The target is a MarR family transcriptional regulator from Halomonas, or possibly one domain of it: MQVIGIPSGSEVKHSAYIDHIRSGACRRQQEAALAVLALSAQPLTRHEIAELAGMALSGACGRVAELLDLDYVEVAGTVKPAGVRSPRSTLQLTDKGRTEAARILEELAA

Our starting nanobody, numbered sequentially along the chain rather than by an antibody scheme, is: QVQLVESGGGLVQAGGSLRLSCAASGFSLSGSLTAWYRQAPGKEREWVAAIFTVGGPQRYADSVKGRFTISRDNAKNTVYLQMNSLKPEDTAVYYCNVLQVRPGVIIGHYWGQGTQVTVSA

Computed backbone of the complex, before any changes:
């Protein structure tokens, strides 16, 4: 038994829509990472950013890489948490990143 | 209606203790990042301590480490700052600051009105 196919135009439009949604989610995740760094007032690891912003570690690593490239974030140092074998880099806002985080947080204030 | 209300400030002699409270209404602190800040007259506001989501770490400024403890009571929707071995240098208005987060997105940012702590010599 076979169902008559629907034109493929909707499939192409759906794919482009999904890419747009993913791009928007990435921007929101970047904003969450910047805001979490601003409020903590201390350098954070990628694991801590992921936890605080509620995203998977792989997502936080991707967002941090993007923010480093944009010069919103920089490496501040390293730490070795208890039970962790390798040191983890800590990240902090640059001056450019602090300005962007302030804008984001101000827009959230009613 | 979202509110953060600090309380527990007052006048205390050096070496004494106070416990500050930050009570939230209109949202839950269990899914939020809460920090304490303080501001002395004529100085910039400085970060003091933070408590992350449930099960997450607590962080302290070097100037208060070992003397202050931040904690959360989810049943009372309240964050506490236990301040021991107080010094005149701890004199300031203390503010709580909350970042409300959902997975991958910030949905709120709130400040309390502050509570005065005065430590006499």
């Amino acid at each position: 038994m076979q169902v008559i196919g629907i034109p493929s135009g909707s499939e192409v439009k759906h794919s482009a829509y999904i890419d747009h949604i993913r791009s928007g989610a990435c921007r929101r995740q970047q904003e969450a990472a910047l805001a979490v760094l601003a409020l903590s007032a201390q350098p954070l690891t990628r694991h801590e950013i992921a936890e605080l912003a509620g995203m998977a570690l792989s997502g936080a690593c991707g967002r941090v890489a993007e923010l480093l490239d944009l010069d919103y974030v920089e490496v501040a140092g390293t730490v070795k948490p208890a039970g962790v074998r390798s040191p983890r880099s800590t990240l902090q806002l640059t001056d450019k990143g602090r300005t962007e985080a302030a804008r984001i947080l101000e827009e959230l204030a009613a | 209606q979202v509110q953060l209300v600090e309380s527990g400030g007052g006048l205390v002699q050096a070496g004494g203790s106070l416990r500050l409270s930050c009570a939230a209404s209109g949202f839950s602190l269990s899914g939020s990042l809460t920090a304490w800040y303080r501001q002395a007259p004529g100085k910039e506001r400085e970060w003091v301590a933070a408590i992350f989501t449930v099960g997450g770490p607590q962080r302290y400024a070097d100037s208060v480490k070992g003397r202050f403890t931040i904690s959360r009571d989810n049943a009372k929707n309240t964050v506490y700052l236990q301040m021991n071995s107080l010094k005149p240098e701890d004199t300031a208005v203390y503010y709580c600051n909350v970042l409300q987060v959902r997975p991958g997105v910030i949905i709120g940012h709130y400040w309390g009105q502050g509570t005065q702590v005065t430590v006499s010599a």

Every structure here is predicted, and every verdict on binding is computed from those structures rather than measured.

We begin in the binder's CDR3 with Gly104→Ser. The glycine makes backbone-to-backbone hydrogen bonds with the target's Ala53 and Gly54. This mutant is predicted to bind more weakly, so the starting design remains the incumbent, our best so far. Serine keeps hydrogen bonds to both backbones and adds contact with the target's Gln29, so no partner goes missing. Perhaps such a close approach between chains favors a residue with no side chain.

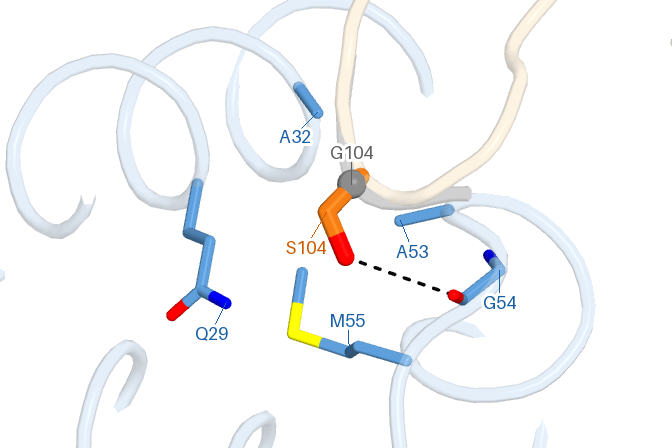
Gly104→Ser near the target's Gln29, Ala53 and Gly54, with the old side chain in gray, the new one in orange and target residues in blue. Here and below, any dashes link polar atoms that lie close in one sampled model; the description keeps to bonds found in a majority of the models.

Next we pair Gly56→Tyr in CDR2 with Leu99→Phe in CDR3. The glycine only grazes the target's Glu51, while the leucine rests against Ala35, Val36 and Leu39 on a target helix. Predicted binding is far weaker, and no reliable pose emerges. A rigid ring may be too much for the space leucine fills, though either swap could be responsible.

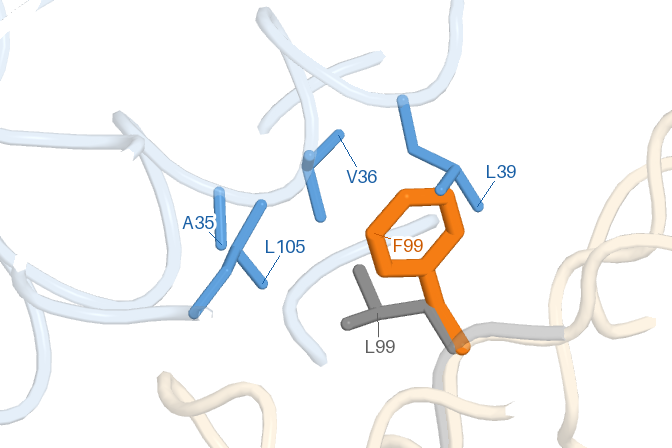
Leu99→Phe laid onto the earlier design's pose, beside the target's Ala35, Val36 and Leu39.

Now Leu99→Phe comes with a different partner, Gly108→Leu, replacing a CDR3 glycine that brushes the target's Leu108. This mutant is also predicted to bind far more weakly, and it cannot be placed with confidence. Suspicion falls on the shared phenylalanine, although both mutants also give up a glycine, which could matter for loop shape.

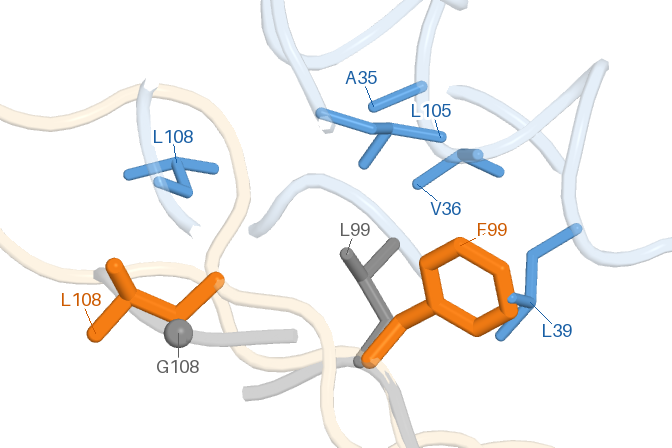
Leu99→Phe and Gly108→Leu laid onto the earlier design's pose, with the target's Val36, Leu39, Leu105 and Leu108.

Val101→Thr changes a CDR3 residue that sits against the target's Ala53. The prediction is weaker binding. Threonine has nearly the shape of valine, yet it holds no consistent contact with the target. The likely reason is that a hydroxyl replaces a methyl group, and an alanine side chain offers it no hydrogen bond to make up for leaving water.

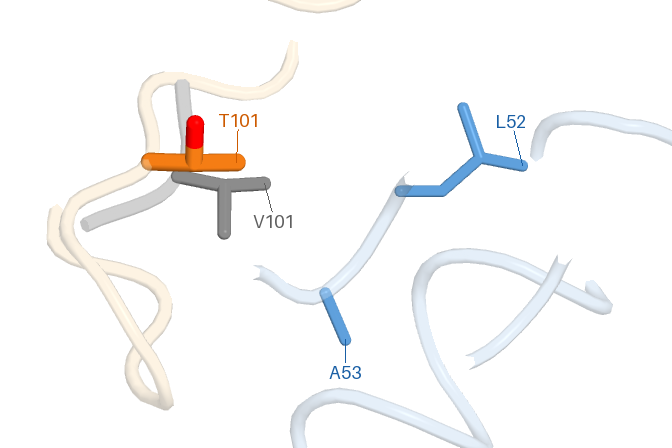
Val101→Thr beside the target's Leu52 and Ala53.

We return to the leucine lying on the target's Ala35, Val36 and Leu39 with Leu99→Tyr. Alongside it, Ile107→Val trims a CDR3 residue that just reaches the target's Leu108. Binding is predicted to be much weaker, again without a dependable pose. Three mutants with a ring at position 99 have now behaved alike, which suggests crowding, although none tests the ring alone.

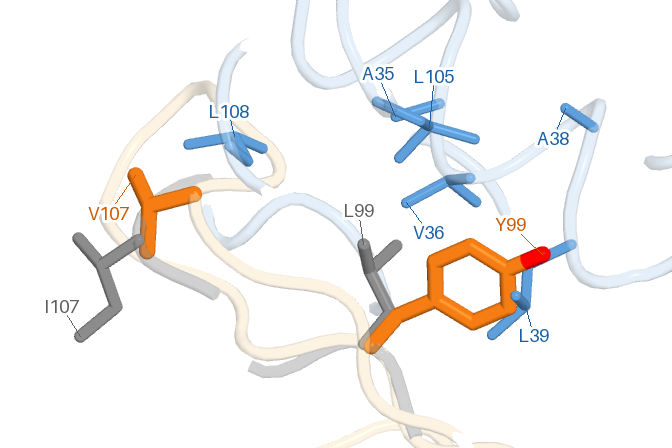
Leu99→Tyr and Ile107→Val laid onto the earlier design's pose, with the target's Ala35, Val36, Leu39 and Leu108.

Consider Arg59→Lys in CDR2 together with Arg102→Phe in CDR3. Arg59 forms a salt bridge with the target's Glu48 and a hydrogen bond to the backbone of its Pro43, while Arg102 skims its Ala53. Predicted binding is about the same, and we keep the incumbent. Lysine preserves the salt bridge and trades the hydrogen bond for contact with the target's Gln42 and Leu44. Phenylalanine stays at the fringe. The positive charge at 59 may matter more than which residue supplies it.

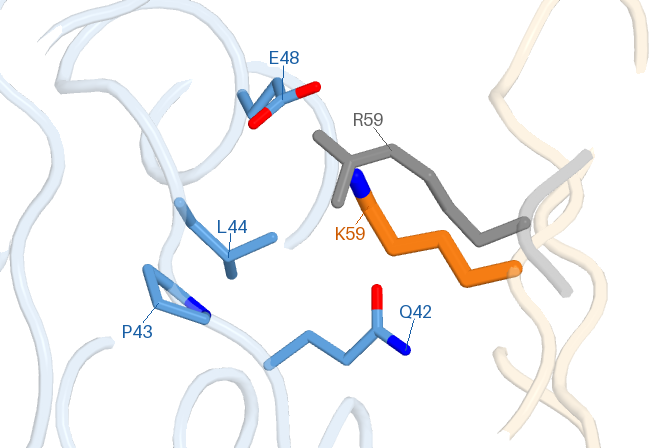
Arg59→Lys among the target's Gln42, Pro43, Leu44 and Glu48.

Over in CDR1, Leu33→His replaces a side chain that leans on the target's Leu39. This mutant is predicted to bind more tightly and becomes the incumbent. Histidine keeps that contact, reaches the target's Leu52 and hydrogen-bonds to its backbone. The new bond may help, but so may simply removing a leucine that fits imperfectly, and this comparison cannot separate the two.

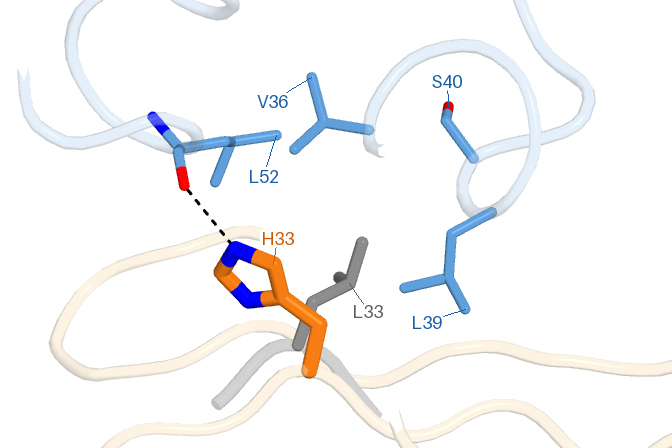
Leu33→His near the target's Leu39 and Leu52.

With His33 in place, we try Gly55→Lys in CDR2 and Ile107→Leu. The glycine lightly touches the target's Glu51, and the isoleucine has no stable target contact in this incumbent. The pair is predicted to bind more weakly. Lysine forms no salt bridge and only grazes Glu51, while leucine just brushes the target's Leu108. These contacts do not explain the loss.

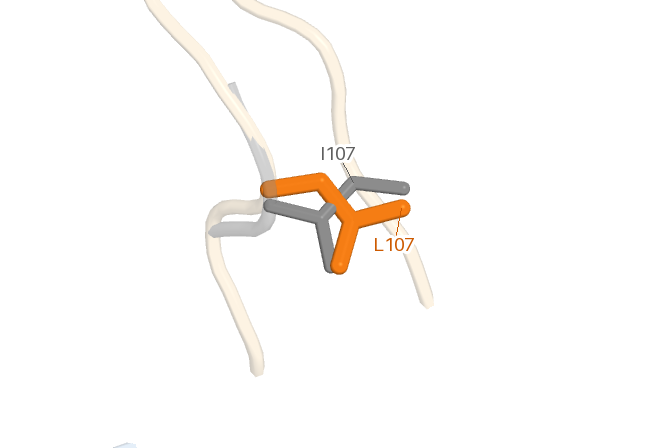
Ile107→Leu, with no target residue close enough to be drawn.

Phe52→Leu alters a CDR2 residue whose ring lies across the target's Leu39, Ser40 and Leu52. Here the prediction is far weaker binding. Of the three partners, leucine keeps only Leu52, and the binder's Leu99 also loses the target's Val36. A new backbone hydrogen bond between the binder's His109 and the target's Ala110 does not compensate. The broad ring probably both covers this patch and helps seat the neighboring contacts.

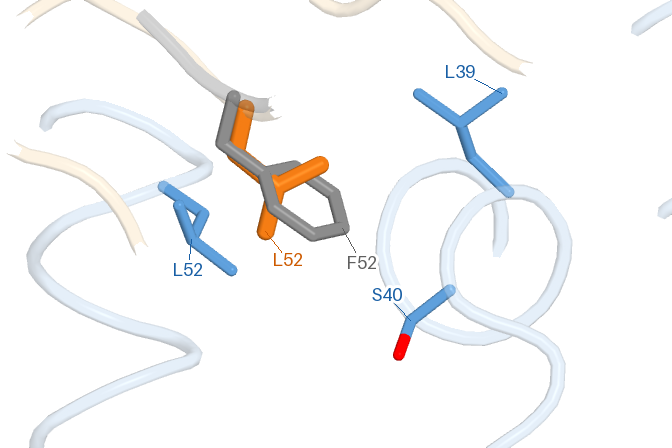
Phe52→Leu facing the target's Leu39, Ser40 and Leu52.

Now we take Ile107→Leu by itself, at a position with no lasting hold on the target. It is predicted to bind more weakly than the incumbent. Leucine makes no lasting contact either, so the cause may lie within the binder, where isoleucine's branching near the backbone could help shape CDR3. This swap could thus account for the earlier loss when it accompanied Lys55.

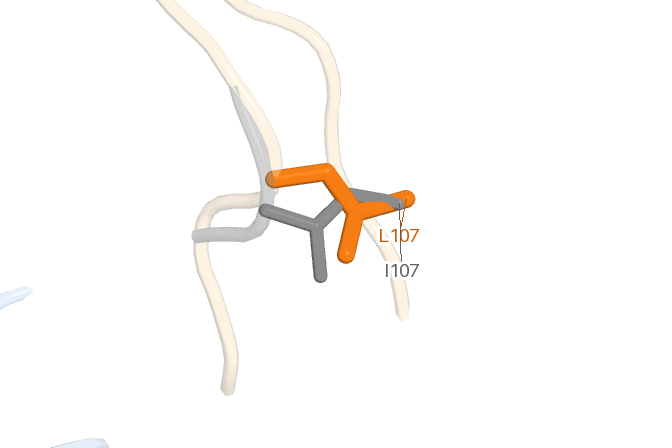
Ile107→Leu as a single swap, with no target residue near enough to show.

What happens when Phe52→Leu and Ile107→Leu are combined, replacing the ring on the target's Leu39, Ser40 and Leu52 and the isoleucine that stands clear? The mutant is predicted to bind much more weakly. The binder's Leu52 again holds only the target's Leu52, its Leu99 again lets go of Val36, and its Leu107 finds no steady partner. The pattern matches Phe52→Leu alone, so the missing ring is probably the main cost.

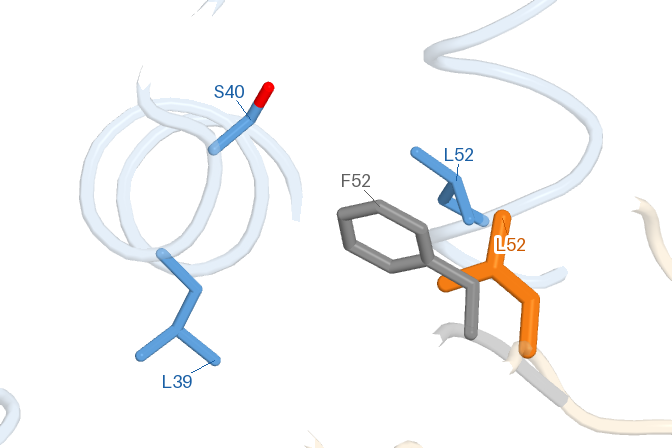
Phe52→Leu in the double mutant, with the target's Leu39, Ser40 and Leu52.

The next mutant carries Ala35→Arg in CDR1 and Val101→Thr. The binder's alanine nestles against the target's Leu39, and its valine against the target's Ala53. Predicted binding becomes far weaker, with no trustworthy pose. Threonine alone carried a smaller penalty in the starting design, so arginine probably adds to it. A long, charged side chain would be hard to bury where a methyl group meets a leucine.

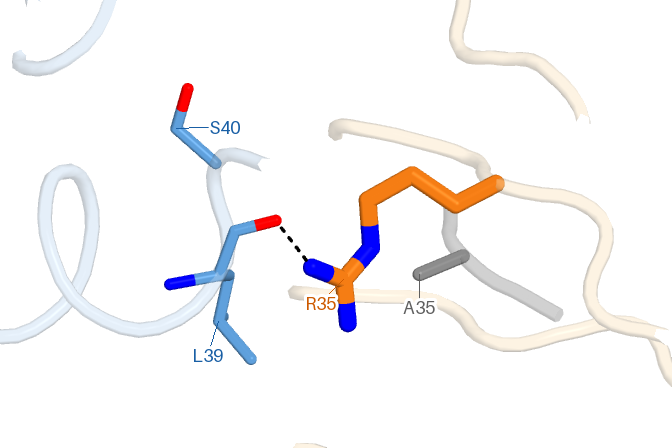
The binder's Ala35→Arg beside the target's Leu39 and Ser40.

We move to Pro57→Leu in CDR2 and His109→Tyr in CDR3. The proline has no regular target contact, and the histidine rests on the target's Leu105. Tighter binding is predicted, and both swaps enter the incumbent. Tyrosine stays on Leu105, the new leucine grazes the target's Leu52, and the binder's Val54 now meets the target's Glu51. A larger ring may cover Leu105 better, or losing proline may let CDR2 settle closer. We cannot divide the credit.

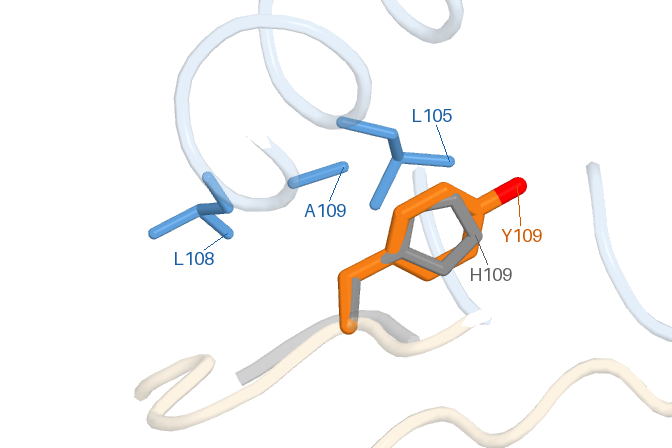
His109→Tyr near the target's Leu105, Leu108 and Ala109.

On this new background come Phe52→His and Leu99→Phe. Between them, the original residues cover the target's Ala35, Val36, Leu39, Ser40 and Leu52. This mutant is predicted to bind far more weakly, and its placement is uncertain. Histidine is smaller and more polar than phenylalanine, and position 99 again carries a ring, so either swap could disturb this largely hydrophobic surface.

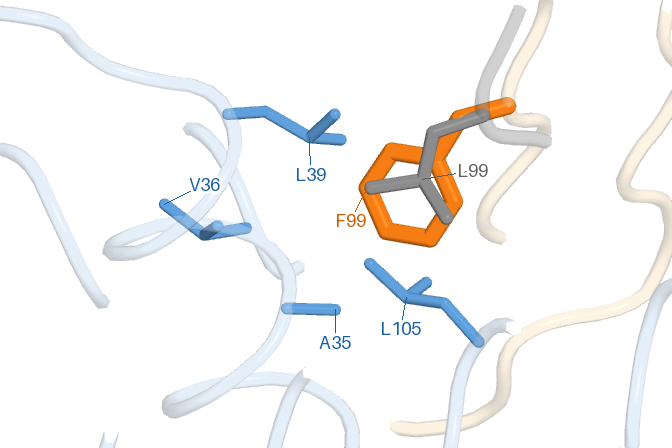
Leu99→Phe with the target's Ala35, Val36, Leu39 and Leu105.

Now we pair His33→Gly with Pro103→Thr in CDR3. The histidine contacts the target's Leu39 and Leu52 and hydrogen-bonds to the latter's backbone, while the proline skims its Ala53 and Gly54. The mutant is predicted to bind more tightly, and it takes over as incumbent with both swaps. Yet glycine only brushes Leu39, threonine remains as peripheral as proline, and the binder's Gly104 loses its hydrogen bond to the target's Gly54. The contacts do not explain the gain. Less crowding at 33 or a freer CDR3 might, and the histidine's hydrogen bond appears dispensable.

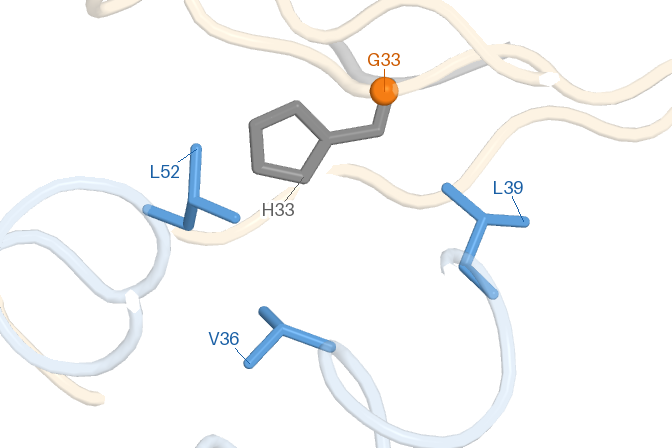
His33→Gly near the target's Val36, Leu39 and Leu52.

Ile106→Pro and Tyr109→Ser both fall in CDR3. The isoleucine lies among the target's Glu31, Ala32, Ala35 and Leu108, and the tyrosine spans its Leu105 and Ala109. Predicted binding is weaker, so neither swap stays. Proline gains the target's Arg28 but loses Ala35, and serine keeps only Leu105, although the binder's Gly104 regains its bond to Gly54. Reduced coverage of the two target helices is a plausible cause, and proline may also constrain the loop.

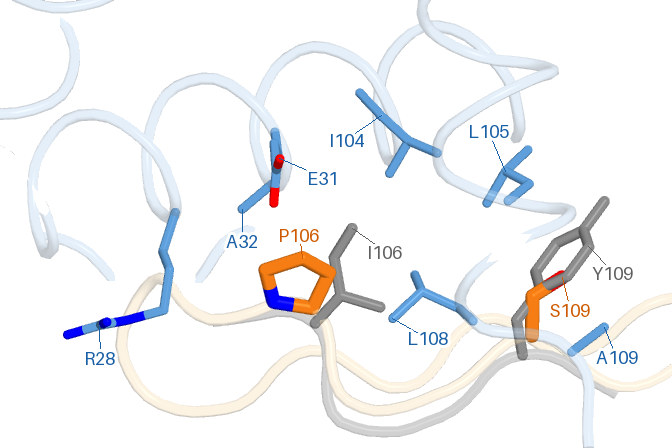
Ile106→Pro and Tyr109→Ser, with the target's Arg28, Glu31, Ala32, Leu105, Leu108 and Ala109.

Val105→Leu lengthens a CDR3 side chain that lies against the target's Arg28. Predicted binding is essentially unchanged, and the incumbent stands. Leucine touches the same arginine and finds no other partner, so the extra carbon probably has little more surface to bury.

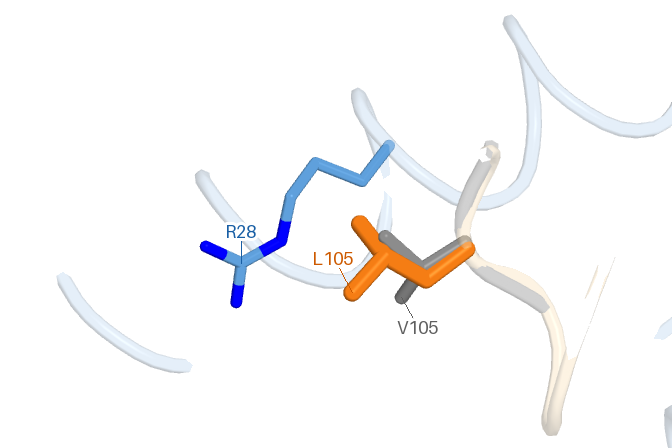
The binder's Val105→Leu beside the target's Arg28.

With Gly55→Tyr we revisit the CDR2 glycine that only just reaches the target's Glu51. This mutant is predicted to bind about as tightly as the incumbent, which we retain. The ring settles against the target's Glu48 and Glu51, so there is room for it. Touching these charged, probably water-exposed side chains seems to bring little benefit.

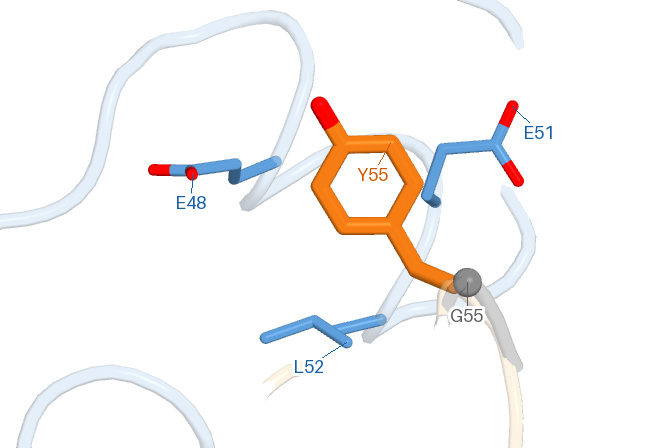
Gly55→Tyr near the target's Glu48, Glu51 and Leu52.

The best design overall therefore carries Leu33→Gly, reached by way of histidine, along with Pro57→Leu, Pro103→Thr and His109→Tyr. It is predicted to bind far more tightly than the starting nanobody, with a confidently modelled interface.

Its sequence is: QVQLVESGGGLVQAGGSLRLSCAASGFSLSGSGTAWYRQAPGKEREWVAAIFTVGGLQRYADSVKGRFTISRDNAKNTVYLQMNSLKPEDTAVYYCNVLQVRTGVIIGYYWGQGTQVTVSA

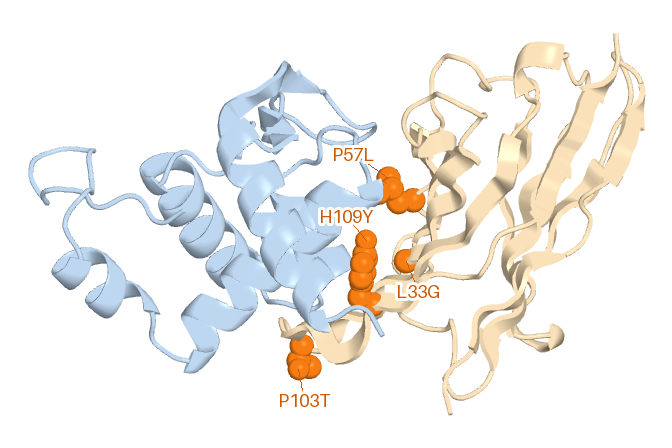
The whole final complex, with the target in pale blue, the binder in pale orange and the side chains that differ from the start as orange spheres.

So what does this target want from a binder? The predictions favor a close hydrophobic fit around the target's Leu39. That means the broad ring of the binder's Phe52, a leucine at 99 and, probably, a small residue at 35. Beside them, the framework's Trp47 covers the target's Ser40 to Gln42, though we never varied it. A positive side chain at 59, arginine or lysine, pairs with the target's Glu48.

Along CDR3, the predictions favor nonpolar valine at 101 against the target's Ala53, and glycine at 104, where the two backbones meet. Isoleucine is preferred to leucine at 107, even without steady contact. With less certainty, because they were changed only in pairs, the models favor isoleucine at 106 and tyrosine at 109 against the target's helices. Gly33, Leu57 and Thr103 belong to the best combination, but their separate contributions are unknown.

The predictions argue against a smaller side chain at 52 or a hydroxyl at 101 and, on the evidence of paired swaps, against a ring at 99 or arginine at 35. Extra bulk at the binder's 55 or 105 can be tolerated, but it brings no predicted gain in binding.